Mutating a minibinder against an IrrE N-terminal-like protein

The target was an IrrE N-terminal-like domain-containing protein from Alphaproteobacteria.

Target sequence: MSVTTELITSLLLWISLNSGYILPEEAPEIIPVSHDALSQMACKEDCPVLGFYPDSKYVNPFIMDGTSKIYLDQRMKPDEDVCATSILLHELVHYVQEENDAFQEISDPKLRYVSEEIEAHQLQSQYLYQRFEKGGAGVKVIFRGSKLTLIC

Starting binder: MSERERDEQRFLERFAKLLIEYIEQYIRGKNKSLALVQILILIQLLKEYKDGKPPPSSPFGFDYDFN

Nothing here was measured; every structure and every effect on binding is a computed prediction.

The first mutant changed binder Phe11 to Tyr and Leu18 to Val, both in helix 1. Phe11 had rested on target Leu111, Val114 and Ile118, and Leu18 on target Ile118 and Gln122. The mutant ranked worse, so the starting binder remained the working design. Tyr11 kept only target Val114, and Val18 only target Gln122. A polar hydroxyl, a shorter side chain or both probably suited this hydrophobic stretch less well.

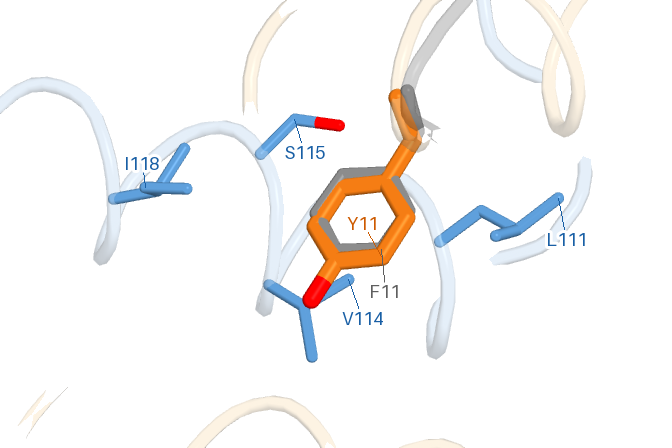
Phe11 to Tyr near target Leu111, Val114 and Ile118, with the old side chain gray, the new orange and target residues blue. Each close-up shows one of several predicted models, with close polar atoms joined by dashes; the description keeps to bonds found in a majority of the models.

Next came Leu34 to Ile in helix 2 and Lys53 to Glu in a loop. Leu34 had touched target Leu128 and Tyr129, while Lys53 had no lasting partner. Predicted affinity was about unchanged, and neither mutation was kept. Ile34 held both contacts and added target Phe132, suggesting room for a similar aliphatic side chain.

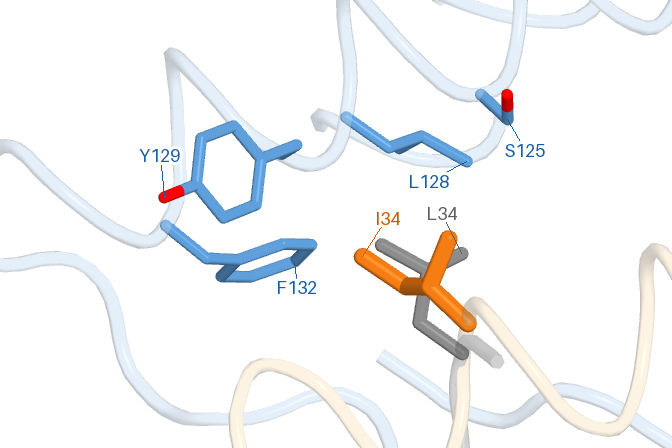
Leu34 to Ile beside target Leu128, Tyr129 and Phe132.

Leu34 to Arg altered the same site, together with Phe15 to Tyr, where the phenyl ring had met target Ile118. This was a poorer predicted binder. Arg34 exchanged target Leu128 for Gln126, Tyr15 only grazed target Ile118, and binder Arg4 lost its salt bridge to target Asp108. Added polarity at either hydrophobic contact may have been responsible.

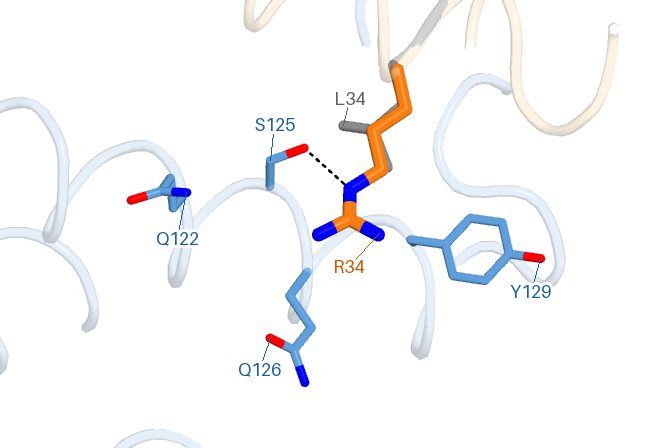
Leu34 to Arg near target Gln126 and Tyr129, with the old binder overlaid on the new pose.

Gln38 to His and Phe60 to Leu replaced a helix 2 residue lying against target Ser125 and a loop residue lying against target His121. The ranking hardly moved, and the working design stood. His38 stayed on target Ser125, to which binder Tyr22 gained a hydrogen bond, while Leu60 disengaged. The Phe60 contact was apparently dispensable or compensated for.

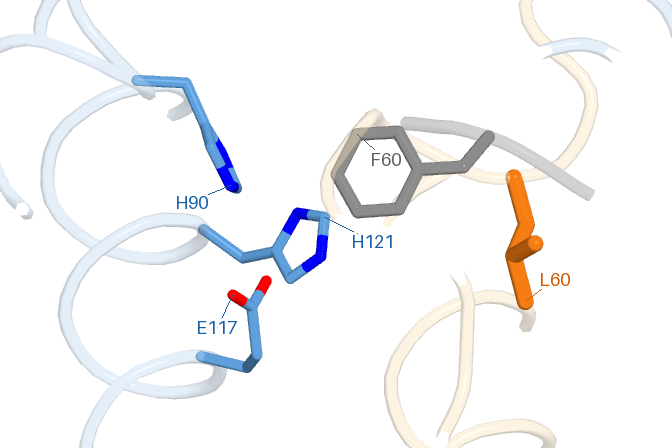
Phe60 to Leu near target His90, Glu117 and His121.

Phe15 to Ile, facing target Ile118, was paired with Tyr64 to Thr. In the binder's tail, Tyr64 had nestled against target Leu50, Cys83 and Ile87 and hydrogen-bonded to target Asp81. The pair was expected to reduce affinity. Ile15 still reached its partner, but Thr64 held nothing and the binder shifted. Threonine was probably too short to replace the ring, although Ile15 may have contributed.

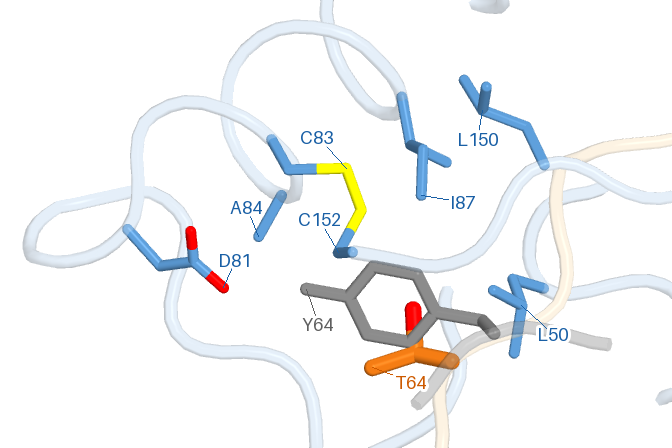
Tyr64 to Thr near target Leu50, Asp81, Cys83 and Ile87.

Phe11 to Leu revisited the patch around target Val114, while Asp65 to Glu lengthened a tail residue that had paired with target Arg144 and touched target Ile151. This mutant ranked about level and was set aside. Leu11 met target Val114, Ser115 and Ile118, and Glu65 preserved the salt bridge. Position 11 thus seemed to tolerate a nonpolar side chain without a ring.

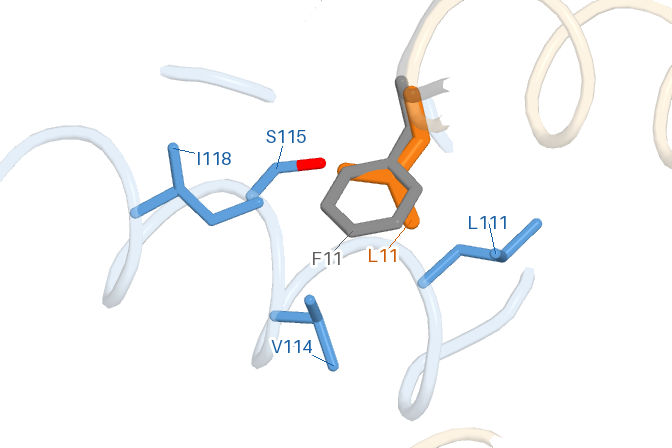
Phe11 to Leu near target Val114, Ser115 and Ile118.

Another mutant combined Ser33 to Asp in helix 2 with the loop mutations Gly52 to Asp, Lys53 to Glu and Phe62 to Tyr. Ser33 had brushed target Val139, Lys140 and Val141, Gly52 had skimmed target Lys110, Lys53 was free, and Phe62 lay on target Leu148. Expected to be a stronger binder, it became the working design. Asp33 settled against target Lys140 and Val141, Tyr62 moved to target Leu150, and Asp52 and Glu53 lightly touched target Lys110. Placing acids near lysines plausibly helped, though no mutation could be credited alone.

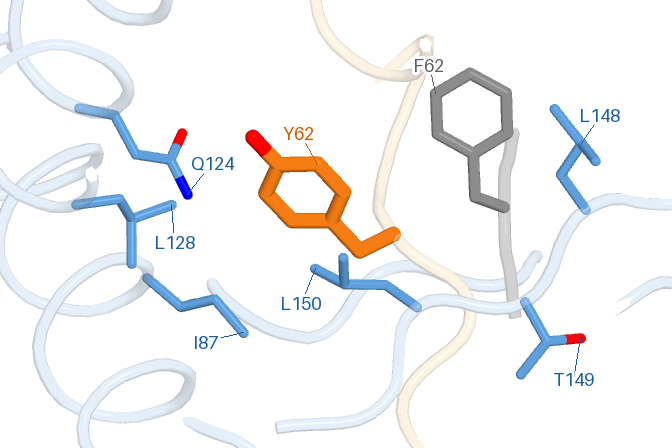
Phe62 to Tyr near target Leu148, Thr149 and Leu150.

On this background came Arg14 to Met, Leu45 to Met, Pro56 to Gln and Phe66 to Met. Arg14 had only grazed the target, Leu45 had contacted target Glu117 and Ile118, the Pro56 backbone had hydrogen-bonded to target Tyr113, and Phe66 had covered target Arg75 and Met76. The combination ranked worse. Met14 engaged target Ser115 and Met45 added target Val114, but Gln56 let go and Met66 made only glancing contact. The loop losses may have outweighed the helical gains.

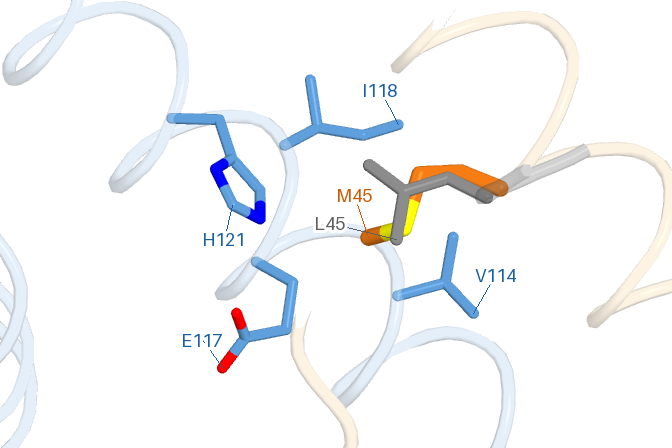
Leu45 to Met near target Val114, Glu117 and Ile118.

Leu34 to Ile returned alongside Lys30 to Glu. Leu34 now lay against target Leu128, Tyr129 and Phe132, whereas the loop residue Lys30 had no stable contact. The result was a poorer predicted binder. Ile34 retained only target Tyr129, and Glu30 stayed free. Since isoleucine had been tolerated earlier, the charge reversal or the changed background may have mattered.

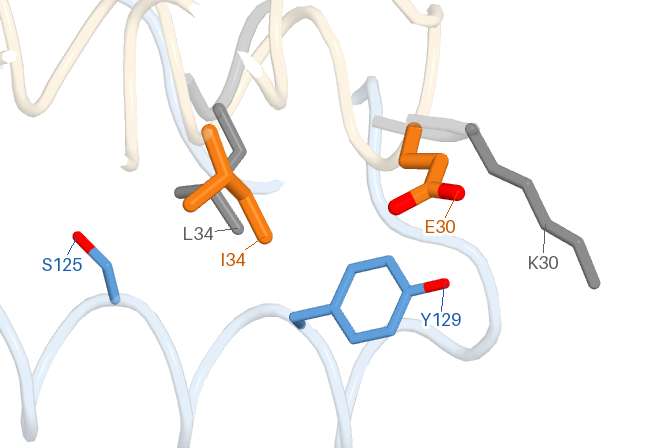
Leu34 to Ile and Lys30 to Glu with target Ser125 and Tyr129, old binder overlaid on the new pose.

Asp7 to Glu extended a helix 1 residue resting on target Ile106, and Gln44 to Glu charged an unengaged helix 2 residue. Together they were expected to reduce affinity. Glu7 added hydrogen bonds to target Ser107 and Glu44 found no partner, while binder Gln25 and Tyr49 left target Tyr129 and Val114, respectively. The new bonds perhaps failed to repay the lost packing.

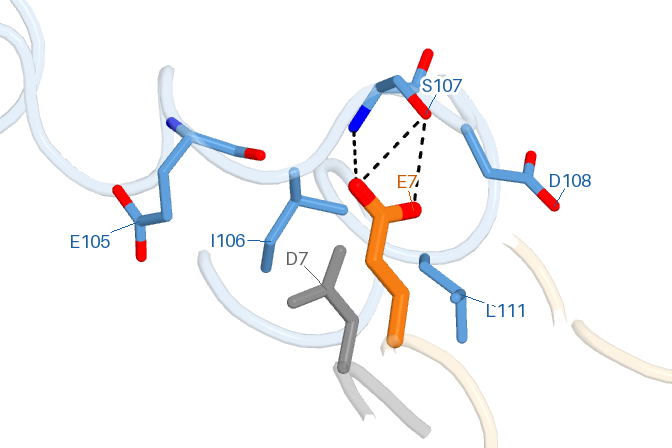
Asp7 to Glu near target Ile106, Ser107 and Asp108.

Asp33 to Phe and Phe66 to Gln followed. Asp33 had leaned on target Lys140 and Val141, and Phe66 on target Arg75 and Met76. This mutant ranked better and became the working design. In a shifted pose, Phe33 covered target Ala137 and Val139, and Gln66 skimmed target Thr149 and Leu150. Binder Gln44 now lay along target Lys147 and Leu148, hydrogen-bonding to the latter's backbone. Both the ring's nonpolar contacts and this grip on the strand could explain the gain.

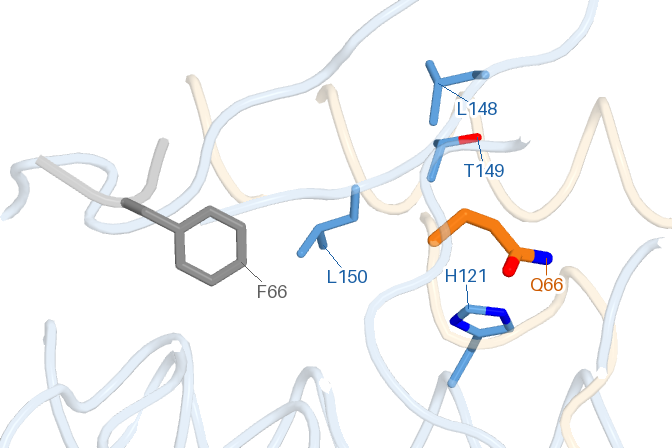
Phe66 to Gln near target Thr149 and Leu150, old binder overlaid on the new pose.

Val37 to Ala, Leu40 to Ile, Gln44 to Glu and Phe60 to Glu were then combined. Val37 had touched target Val141, Leu40 and Gln44 target Leu148, and Phe60 target Phe52. The mutant was expected to be a weaker binder. The pose moved: Ala37 kept its partner, Ile40 switched to target Phe143, Glu44 lost the backbone hydrogen bond, and Glu60 merely brushed a target loop. Glutamate lacks glutamine's amide donor, one possible cause among several.

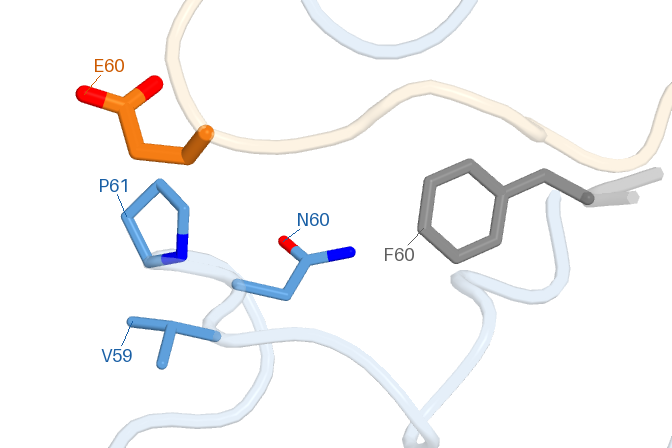
Phe60 to Glu near target Val59, Asn60 and Pro61, old binder overlaid on the new pose.

The next set was Arg14 to Trp, Gln25 to Met, Tyr62 to Phe and Asp65 to Glu. Arg14 had formed a salt bridge with target Glu119, and Gln25 a hydrogen bond with target Tyr129. Tyr62 had contacted target Cys43 and Tyr113, and Asp65 had grazed target Leu150. This mutant ranked far worse. The binder shifted, and although Trp14 spread over target Phe103, Ser115, Ile118 and Glu119, the salt bridge was gone. Met25 kept its packing without the hydrogen bond, and Phe62 and Glu65 made little or no contact. Nonpolar bulk seemed a poor substitute for the polar links.

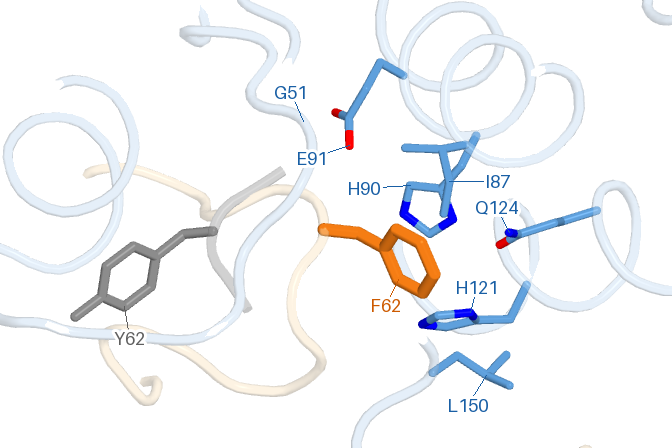
Tyr62 to Phe with target Ile87, His90 and His121, old binder overlaid on the new pose.

Asp7 to Arg, Leu34 to Val, Ile41 to Val and Glu48 to Ile spanned both helices. Asp7 had met target Ile106, Leu34 target Leu128 and Tyr129, and Ile41 target His121, while Glu48 sat loosely by target Lys110, Tyr113 and Lys147. The outcome was a far poorer predicted binder. It could not be placed reliably on the target, so contacts offered no explanation.

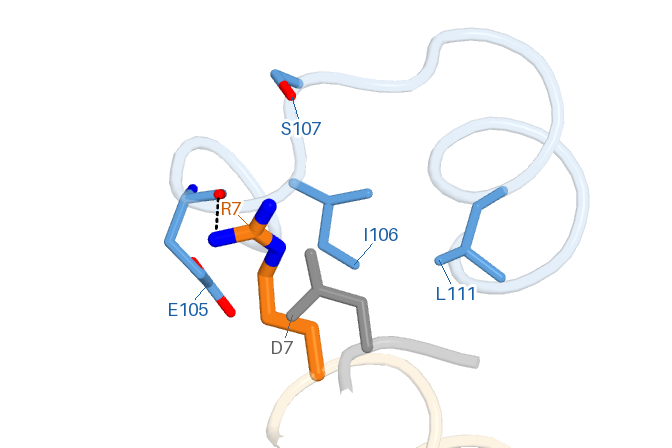
Asp7 to Arg with target Glu105, Ile106 and Ser107.

Arg14 to His and Gln66 to Tyr changed the partner of target Glu119 and a tail residue skimming target Thr149 and Leu150. The pair ranked worse. In an altered pose, His14 scarcely reached target Gln122 and Tyr66 found no hold. Histidine, shorter and mostly neutral, made no salt bridge, again suggesting value in arginine here.

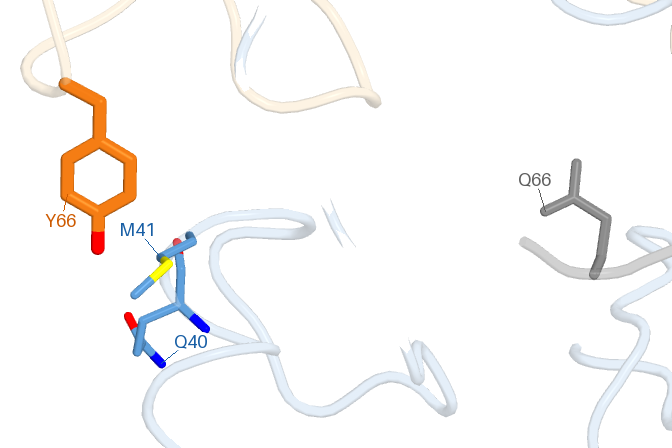
Gln66 to Tyr with target Gln40 and Met41, old binder overlaid on the new pose.

Gln25 to Arg and Phe33 to Trp enlarged the helix 1 residue bonded to target Tyr129 and the ring on target Ala137 and Val139. These mutations were expected to enhance affinity, and both were kept. Arg25 lay against target Tyr129 and hydrogen-bonded to target Ser125. Trp33 rested on target Val141 and bonded to the backbone of target Val139, a residue that binder Leu34 and Val37 now also touched. Both new side chains combine a broad surface with a hydrogen-bond donor, which probably suited this region, although their effects were not separated.

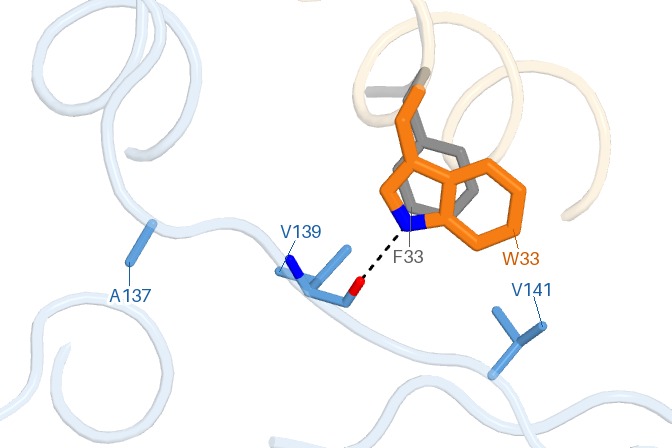
Phe33 to Trp near target Ala137, Val139 and Val141.

This was the best design overall, ranking far better than the start. It carried Gln25 to Arg, Ser33 to Trp, Gly52 to Asp, Lys53 to Glu, Phe62 to Tyr and Phe66 to Gln.

Final binder: MSERERDEQRFLERFAKLLIEYIERYIRGKNKWLALVQILILIQLLKEYKDDEPPPSSPFGYDYDQN

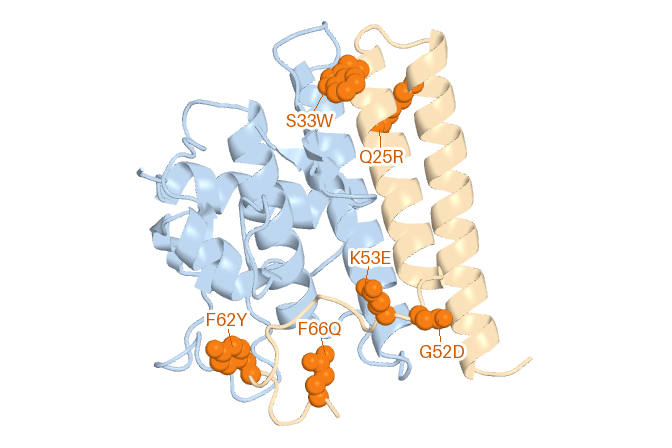
The final complex, with the target pale blue, the binder pale orange and side chains that differ from the start as orange spheres.

The predictions favored a hydrophobic core in which binder Phe11, Phe15, Leu18, Leu42, Leu45 and Tyr49 covered the target helix bearing Leu111, Val114 and Ile118. Aliphatic side chains at binder positions 34, 37, 40 and 41 extended it to target Leu128, Val141, Leu148 and His121. Around this core they favored a large aromatic at binder position 33 and donors that also pack: Arg14 at target Glu119, Arg25 at target Ser125 and Tyr129, and Gln44 at target Leu148. Acids near target Lys110 may also have helped.

Because mutations came in groups, the cautions were less certain. The predictions disfavored added polarity at binder positions 11, 15 and 34, smaller side chains at 18, 37 and 41, glutamate at 44, and replacement of Asp7, Arg14 or, in the starting pose, Tyr64. Extra hydrogen bonds were not enough in themselves, as those to target Ser107 appeared only in mutants that ranked worse.